Client: The target is lysozyme: MNIVDLIALFEGYRARAYHCSEGYPTIGYGKKLGPKGAPLDFYQLEVSERVAKFWLEEDIRELAPVANTLCPGLDGVRHGALISMVYQMGERGVKKFKKMLSALAAGDWQRAHDEALDSVWANQTPHRAQKTAIMLLTGEWPA

The starting minibinder is: MRNVEIDYREAERVIREKIEPLRAYGFSPAQLANSLEAAAGEYLERGPEYEELLFRYLRELRREAKRLAR

A model of the two together, with the target as the first chain:
């Protein structure tokens, strides 16, 4: 398992634009296209799964240094967990997880797990949040 | 034979008409880039002037988005 496959699993593939659960116009593997509530009539075409996967790979490559800035020196799995969080909620959203980030910097994996789950994010997307928090706790990709 | 200069101006108009309503709605530069990229297939088959303009606009929007994120 790698971070591209994990985010693809979390997001799922949609060929046509849709509003995600939070109301953002979205396409492919969770690629956000505009502000919350924006009409979908701007987006009239289908995106193949192959192209959507390519976009995801490129977006993840751009987010890797962002995640590293949030918490340098993490192993690949925990770094991947941060990439997944940044992909879902943006850098500014993840910065709000101050206790989680502090715990990660200290190597306090249990506290990082608990602080990630103590959030509106975990209430809104509990399955994704639980899998992500377990990655922070164990340093292992999900099974 | 089409006039290349006229085709270039027409391509720029078509792409701008796609982007300007999104910007007026409040799309950030990053969101504009994502939207233009998602629509790219619609334009790439129209000719080399569209391809050139799409990549130029994407590059400019991505650069602007990075400046604003600092």
């Amino acid at each position: 398992m790698n971070i591209v496959d994990l985010i693809a699993l979390f997001e799922g593939y949609r060929a046509r634009a849709y509003h995600c659960s939070e109301g953002y116009p979205t396409i492919g593997y969770g690629k956000k296209l505009g502000p919350k509530g924006a009409p979908l009539d701007f987006y009239q075409l289908e995106v193949s799964e192959r192209v959507a996967k390519f976009w995801l790979e490129e977006d993840i490559r751009e987010l890797a240094p962002v995640a590293n800035t949030l918490c340098p020196g993490l192993d690949g799995v925990r770094h991947g967990a941060l990439i997944s969080m940044v992909y879902q909620m943006g850098e500014r959203g993840v910065k709000k997880f101050k206790k989680m980030l502090s715990a990660l910097a200290a190597g306090d994996w249990q506290r990082a797990h608990d602080e990630a789950l103590d959030s509106v994010w975990a209430n809104q997307t509990p399955h994704r949040a639980q899998k992500t928090a377990i990655m922070l706790l164990t340093g292992e990709w999900p099974a | 034979m089409r006039n290349v200069e006229i085709d270039y101006r027409e391509a720029e108009r078509v792409i701008r008409e796609k982007i300007e309503p999104l910007r007026a709605y409040g799309f950030s530069p990053a969101q504009l880039a994502n939207s233009l990229e998602a629509a790219a297939g619609e334009y790439l088959e129209r000719g080399p002037e569209y391809e050139e303009l799409l990549f130029r606009y994407l590059r400019e929007l991505r650069r602007e988005a990075k400046r604003l994120a600092r």

Consultant: All structures and binding effects here are computed estimates, untested by experiment.

Client: Evaluate Q31R, N34I and E37Q, in the binder's second helix, where contacts are unknown because the starting design has no reliable pose. Is the prediction better, worse or equivalent?

Consultant: A worse predicted binder. Its placement is also uncertain, so contacts offer no explanation. The starting design remains the baseline.

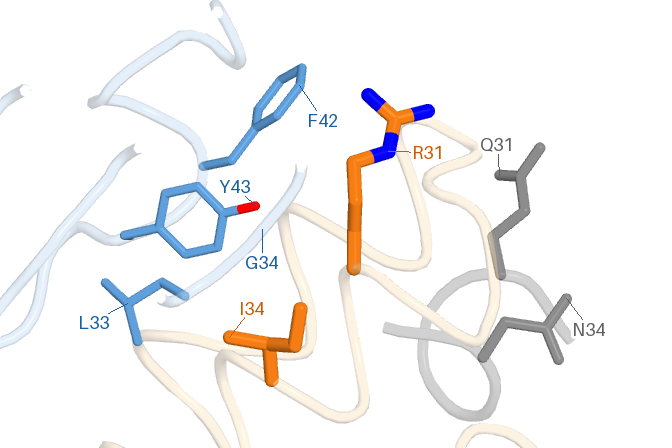
N34I and Q31R near target Leu33, Gly34, Phe42 and Tyr43, with the old binder overlaid on the new pose, old side chains gray, new ones orange and target residues blue. Here and below, any dashes link polar atoms that lie close in one sampled model; a bond that most other predictions lack is treated as absent in the text.

Client: Is predicted binding preserved, improved or reduced following L22V in the first helix, F27Y in the adjoining loop, and E37Q? The old contacts are again unknown.

Consultant: Reduced, still without a dependable pose to interpret. The baseline stands.

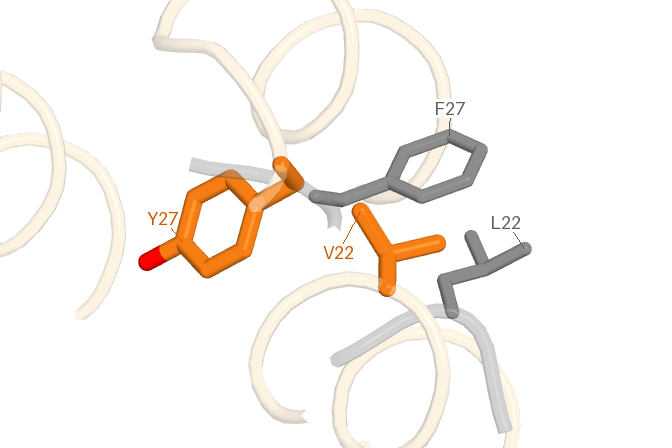
F27Y and L22V, with the old binder overlaid on the new pose and no target residue near enough to draw.

Client: So if I introduce N34G and E42L in the second helix and K66L in the third, all without known partners, does predicted binding go down?

Consultant: Yes, it drops, and we discard them. Glycine can destabilize a helix, but without a trustworthy pose that is only a guess.

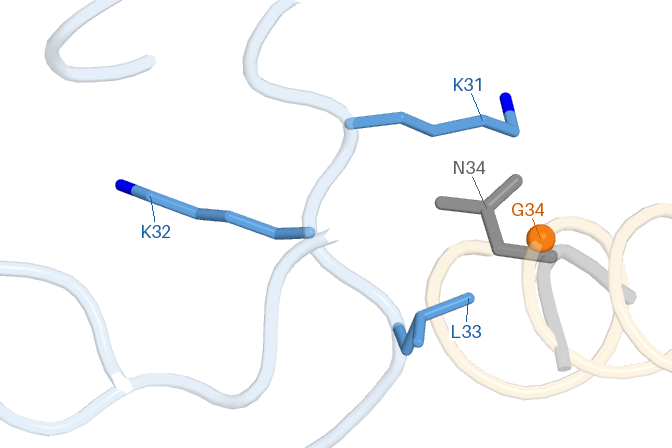
N34G beside target Lys31, Lys32 and Leu33.

Client: Could F27Y and K66R, likewise without established contacts, give a tighter modeled hold?

Consultant: Yes, a tighter one, making this the baseline. A credible pose emerges: binder Tyr27 rests against target Gly34, Pro35, Ala38, Phe42 and Tyr43, hydrogen bonding to the last, while binder Arg66 forms a salt bridge with target Glu62. Either could help, though F27Y also appeared in a losing candidate.

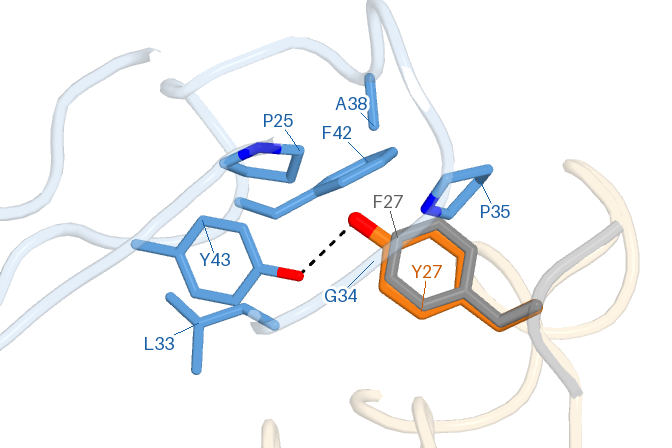
F27Y among target Gly34, Pro35, Ala38, Phe42 and Tyr43.

Client: Evaluate A39Y and E42D in the second helix. Binder Ala39 grazes target Leu45, and binder Glu42 has no lasting contact. Better, worse or equivalent?

Consultant: A better predicted binder, and our new baseline. Binder Tyr39 packs against target Tyr43 and Leu45 and hydrogen bonds to target Phe42's backbone. Binder Asp42 meets target Leu45 and bonds to target Glu46's backbone. The large ring and short acid plausibly both fit this loop better.

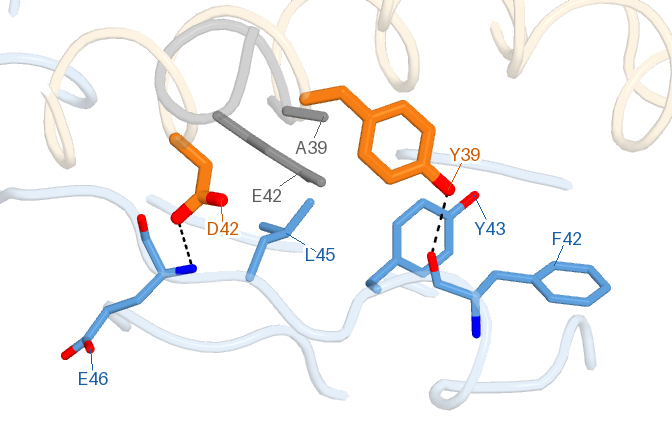
A39Y and E42D beside target Phe42, Tyr43, Leu45 and Glu46.

Client: Is predicted binding preserved, improved or reduced following the loop replacements Y27F and P48V? Binder Tyr27 lies against the target's Gly34 to Tyr43 loop, bonding to Tyr43, while binder Pro48 has no regular partner.

Consultant: Reduced, so both are dropped. Binder Phe27 keeps most packing and adds target Leu33, but loses target Tyr43, and Val48 finds no partner. Binder Asp42's backbone bond also disappears. These scattered losses may add up.

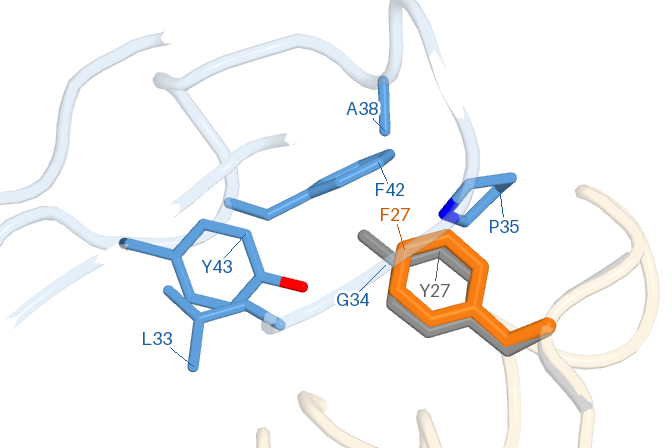
Y27F near target Leu33, Pro35, Phe42 and Tyr43.

Client: So if I introduce E10K in the first helix with E37D and Y43F in the second, does predicted binding go down? Of these binder residues, only Glu37 engages, touching target Trp55 and pairing with target Lys31.

Consultant: No, it goes up, and all three join the baseline. Binder Asp37 retains Trp55 but loses the salt bridge, and the other two stay off the interface. Binder Tyr25 gains a hydrogen bond to target Gly37's backbone, but other bonds vanish, so contacts don't clearly explain the gain.

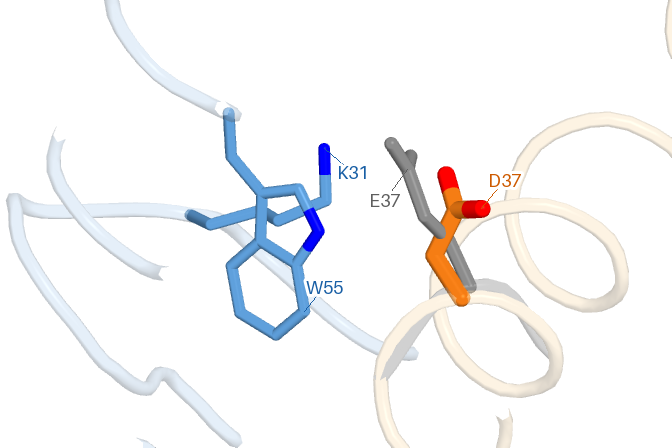
E37D beside target Lys31 and Trp55.

Client: Could L22Y and Y27F tighten the modeled hold? Binder Leu22 leans on target Phe42, and binder Tyr27 retains its loop packing and hydrogen bond.

Consultant: No, the predicted hold is far looser, with no reliable pose. Tyrosine may be too bulky at binder position 22, though it isn't tested alone. We keep the baseline.

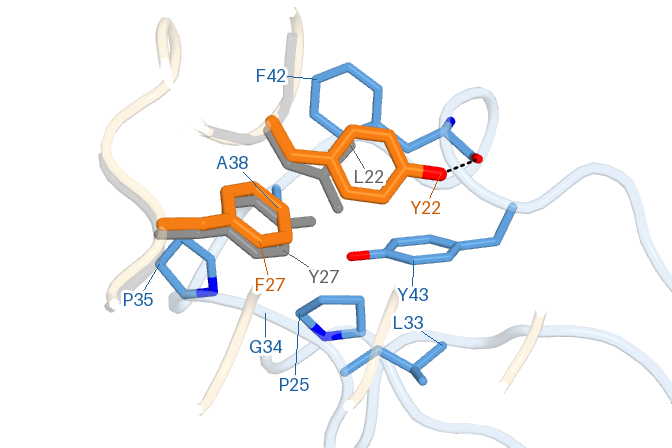
Y27F and L22Y near target Pro35, Ala38, Phe42 and Tyr43.

Client: Evaluate L22M, Y27F and P29A. Binder Leu22 and Tyr27 have those same contacts, and Pro29, opening the second helix, has none that persist. Better, worse or equivalent?

Consultant: A worse predicted binder, which we set aside. Binder Met22 reaches target Phe42 and Tyr43, Phe27 keeps the packing, and Ala29 stays clear. Binder positions 25 and 27 lose their hydrogen bonds, which may contribute, although binder Tyr39 gains one.

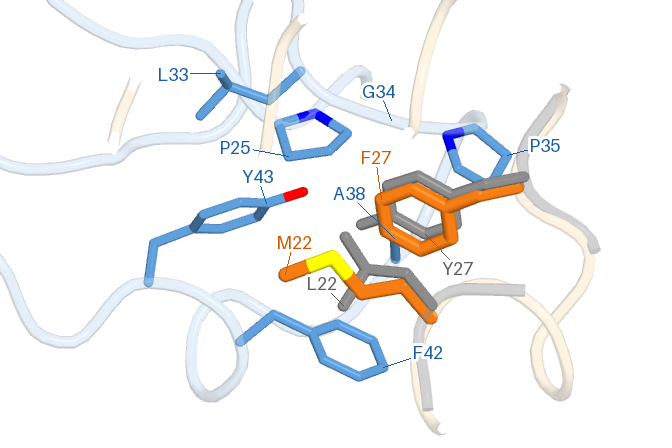
Y27F and L22M near target Pro35, Phe42 and Tyr43.

Client: Is predicted binding preserved, improved or reduced following Y25Q and Q31Y? Binder Tyr25, in the first helix, covers target Pro35, Ala38, Pro39 and Phe42 and bonds to Gly37's backbone. Binder Gln31 touches target Gly34 and Pro35.

Consultant: Greatly reduced, and the pose becomes uncertain. Glutamine probably cannot match a ring on that nonpolar surface, though Q31Y could also be responsible. Neither is kept.

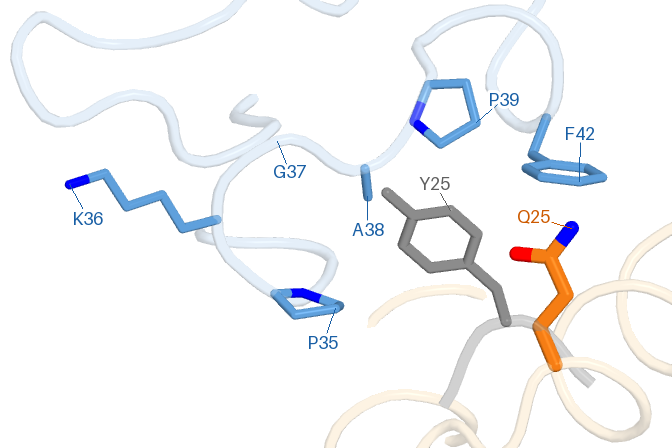
Y25Q beside target Pro35, Gly37, Ala38, Pro39 and Phe42.

Client: So if I introduce I15F in the first helix with Y27F and P48V, does predicted binding go down? Only binder Tyr27 currently engages, through its loop packing and bond to target Tyr43.

Consultant: No, it rises, giving a new baseline. Binder Phe27 keeps the packing and adds target Leu33, Val48 brushes target Arg50, and Phe15 stays off the interface. Y27F and P48V lost together earlier, so Phe15 or the intervening replacements may matter. The hydroxyl at binder position 27 appears dispensable here.

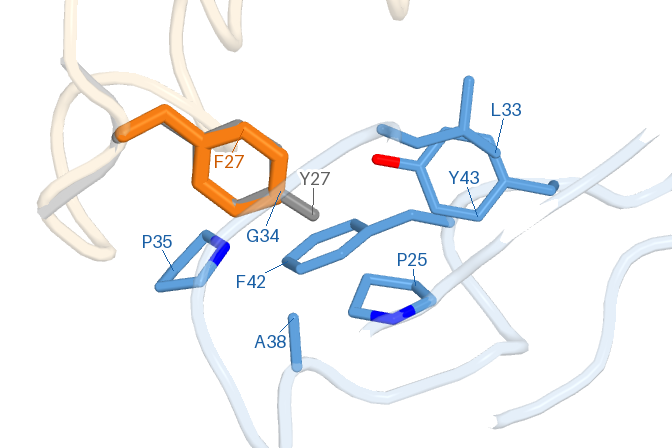
Y27F among target Leu33, Gly34, Pro35, Ala38, Phe42 and Tyr43.

Client: Could L22M, A30R and E52A, one per helix, tighten the modeled hold? Binder Leu22 touches target Phe42, while the others lack steady partners.

Consultant: No, it is predicted to be much looser, so the baseline stays. Binder Met22 adds target Tyr43, and Arg30 and Ala52 remain unengaged. Elsewhere, binder Glu45 and Leu54 both lose target Arg50, suggesting an indirect cost.

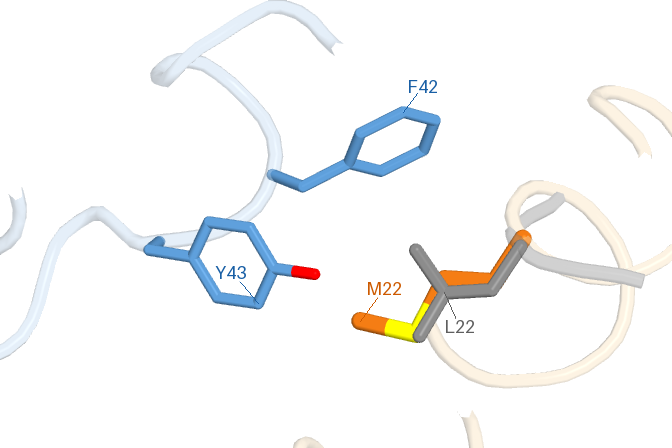
L22M beside target Phe42 and Tyr43.

Client: Evaluate A11V in the first helix with L32V and G47V in the second, none of which consistently touches the target. Better, worse or equivalent?

Consultant: A better predicted binder, and it becomes the baseline. The valines make no steady target contact either. However, binder Glu51 gains a salt bridge with target Arg50, binder Asp42 regains its backbone bond, and binder Asp37 no longer crowds the like charge of target Asp59. Altered helix packing may be responsible.

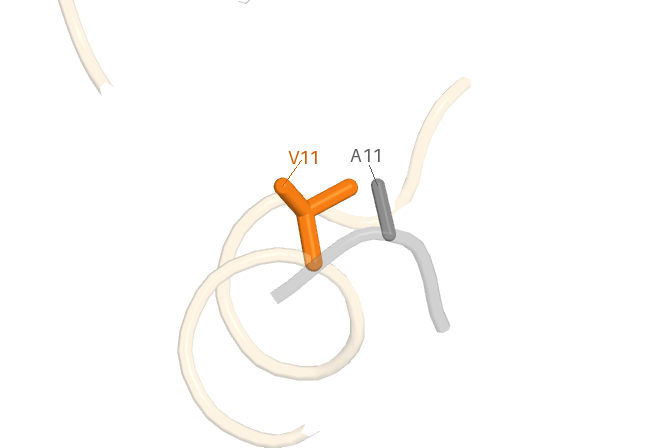
A11V, with no target residue near enough to draw.

Client: Is predicted binding preserved, improved or reduced following F27I, E51Q and R62N? Binder Phe27 lines the target loop. In the third helix, binder Glu51 pairs with target Arg50, and binder Arg62 with target Asp59 and Glu62.

Consultant: Sharply reduced, with no dependable pose, so we reject them. Removing a ring and two complementary charges together could easily cost that much, but their effects can't be separated.

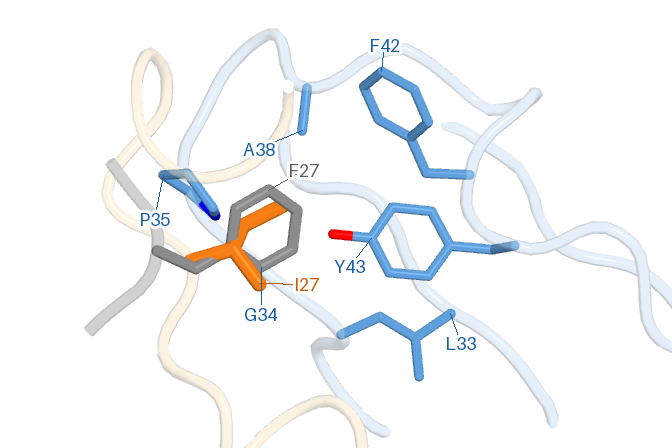
F27I near target Gly34, Pro35, Ala38, Phe42 and Tyr43.

Client: So if I introduce Y25I, E45N and E49F, does predicted binding go down? Binder Tyr25 covers the target's Pro35 to Phe42 patch. Binder Glu45, in the second helix, bonds to target Ser48 and pairs with target Arg50, which the binder's loop residue Glu49 skims.

Consultant: Yes, it drops steeply, and the placement becomes unreliable. Losing the broad ring, or the acids near that arginine, may explain it. The baseline is unchanged.

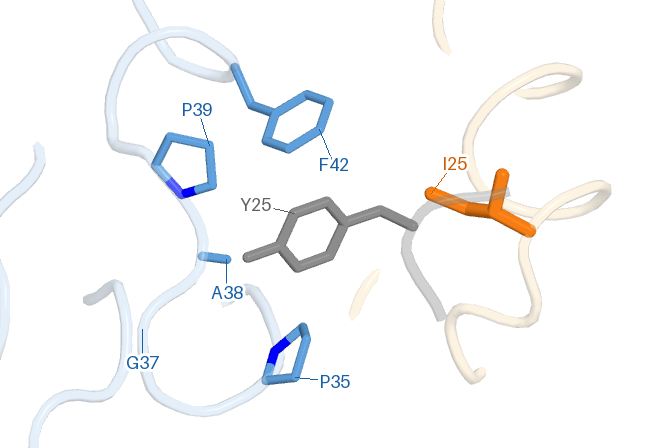
Y25I overlaid on the earlier design's pose, near target Pro35, Ala38, Pro39 and Phe42.

Client: Could N34V and E45R tighten the modeled hold? Binder Asn34 touches target Lys31 and Leu33 and bonds to Lys32's backbone, while binder Glu45 engages target Ser48 and Arg50.

Consultant: No, it loosens, so neither carries forward. Binder Val34 keeps the packing but cannot make that hydrogen bond. Binder Arg45 lies along target Glu46, Val47 and Ser48, bonding to Glu46's backbone, but forfeits the salt bridge. The lost bond or reversed charge may be responsible.

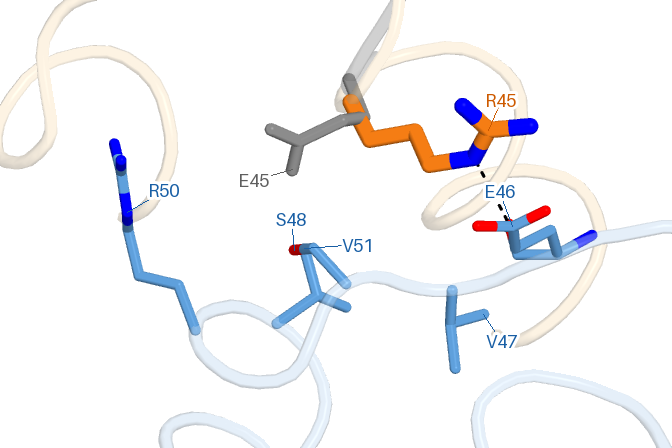
E45R near target Glu46, Val47, Ser48 and Arg50.

Client: Evaluate Y25F, E45F and R66E. Binder Tyr25 and Glu45 have those same contacts, and binder Arg66 sits near the similarly charged target Lys31. Better, worse or equivalent?

Consultant: A far worse predicted binder, also discarded. Binder Phe25 keeps the packing and Glu66 has no steady partner. Binder Phe45 touches target Ser48 and Val51 without polar bonds, while binder Leu54 and Phe55 lose target Arg50. Disruption around that arginine seems a likely cause.

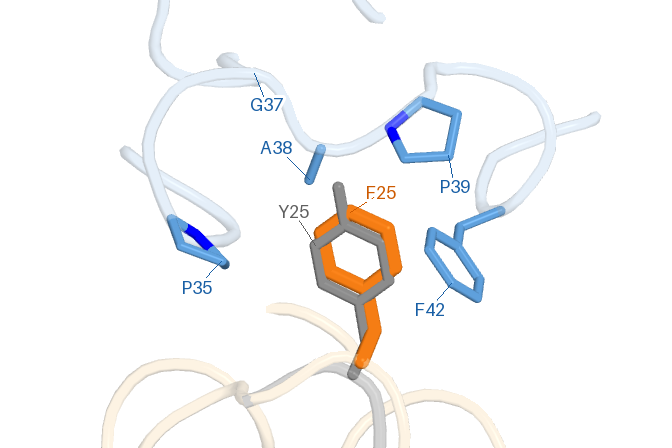
Y25F beside target Pro35, Ala38, Pro39 and Phe42.

Client: Is predicted binding preserved, improved or reduced following L22M and E45Q? Binder Leu22 touches target Phe42, and binder Glu45 still engages target Ser48 and Arg50.

Consultant: Roughly preserved, so the baseline stays. Binder Met22 keeps Phe42. Binder Gln45 loses the salt bridge but hydrogen bonds to target Ser48 and the backbones of Glu46 and Ser48, which probably compensates.

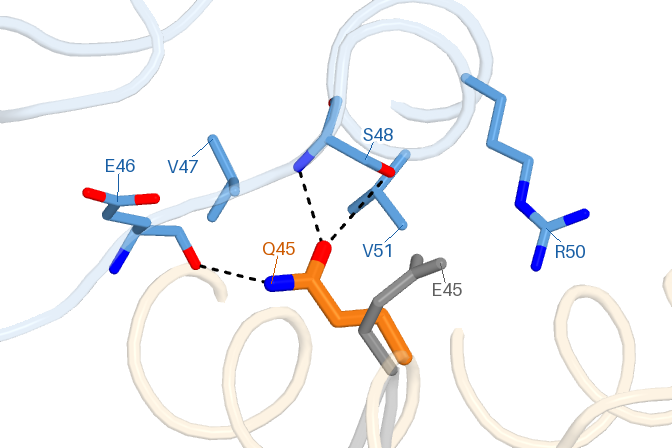
E45Q near target Glu46, Val47, Ser48 and Arg50.

Client: Which design is best overall?

Consultant: The candidate that added A11V, L32V and G47V, with a confident pose and far better predicted binding than the start: MRNVEIDYRKVERVFREKIEPLRAYGFSPAQVANSLDAYAGDFLERVVEYEELLFRYLRELRREARRLAR

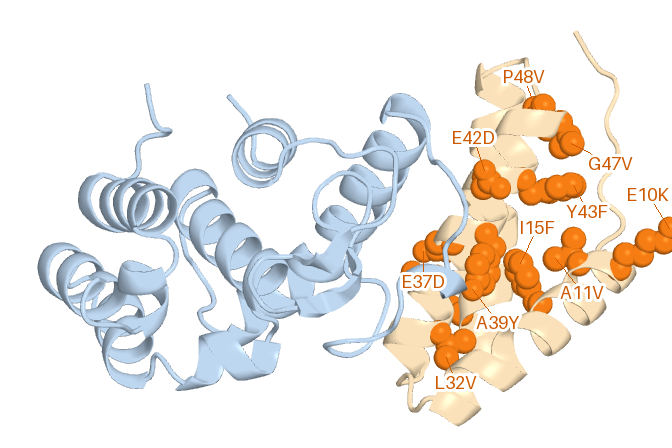
The final complex, with the target pale blue, the binder pale orange and side chains that differ from the start as orange spheres.

Client: What does this target want from a binder?

Consultant: The predictions favor aromatic rings at binder positions 25 and 27 against the target's Gly34 to Tyr43 loop, with leucine or perhaps methionine at 22. Along the second helix, they favor binder Asn34, Ser35, Tyr39 and Asp42 bonding to the target's backbone, Asp37 beside target Lys31, and glutamate or glutamine at binder position 45 facing target Ser48.

In the third helix, binder Leu54, Phe55 and Leu58 pack across target Arg50, Val51 and Phe54. Binder Glu51 complements target Arg50, and binder Arg62 complements target Asp59 and Glu62.

The predictions argue against removing those rings or charges, placing tyrosine at binder position 22, or putting arginine or phenylalanine at 45. Every candidate combines replacements, so these preferences remain inferences.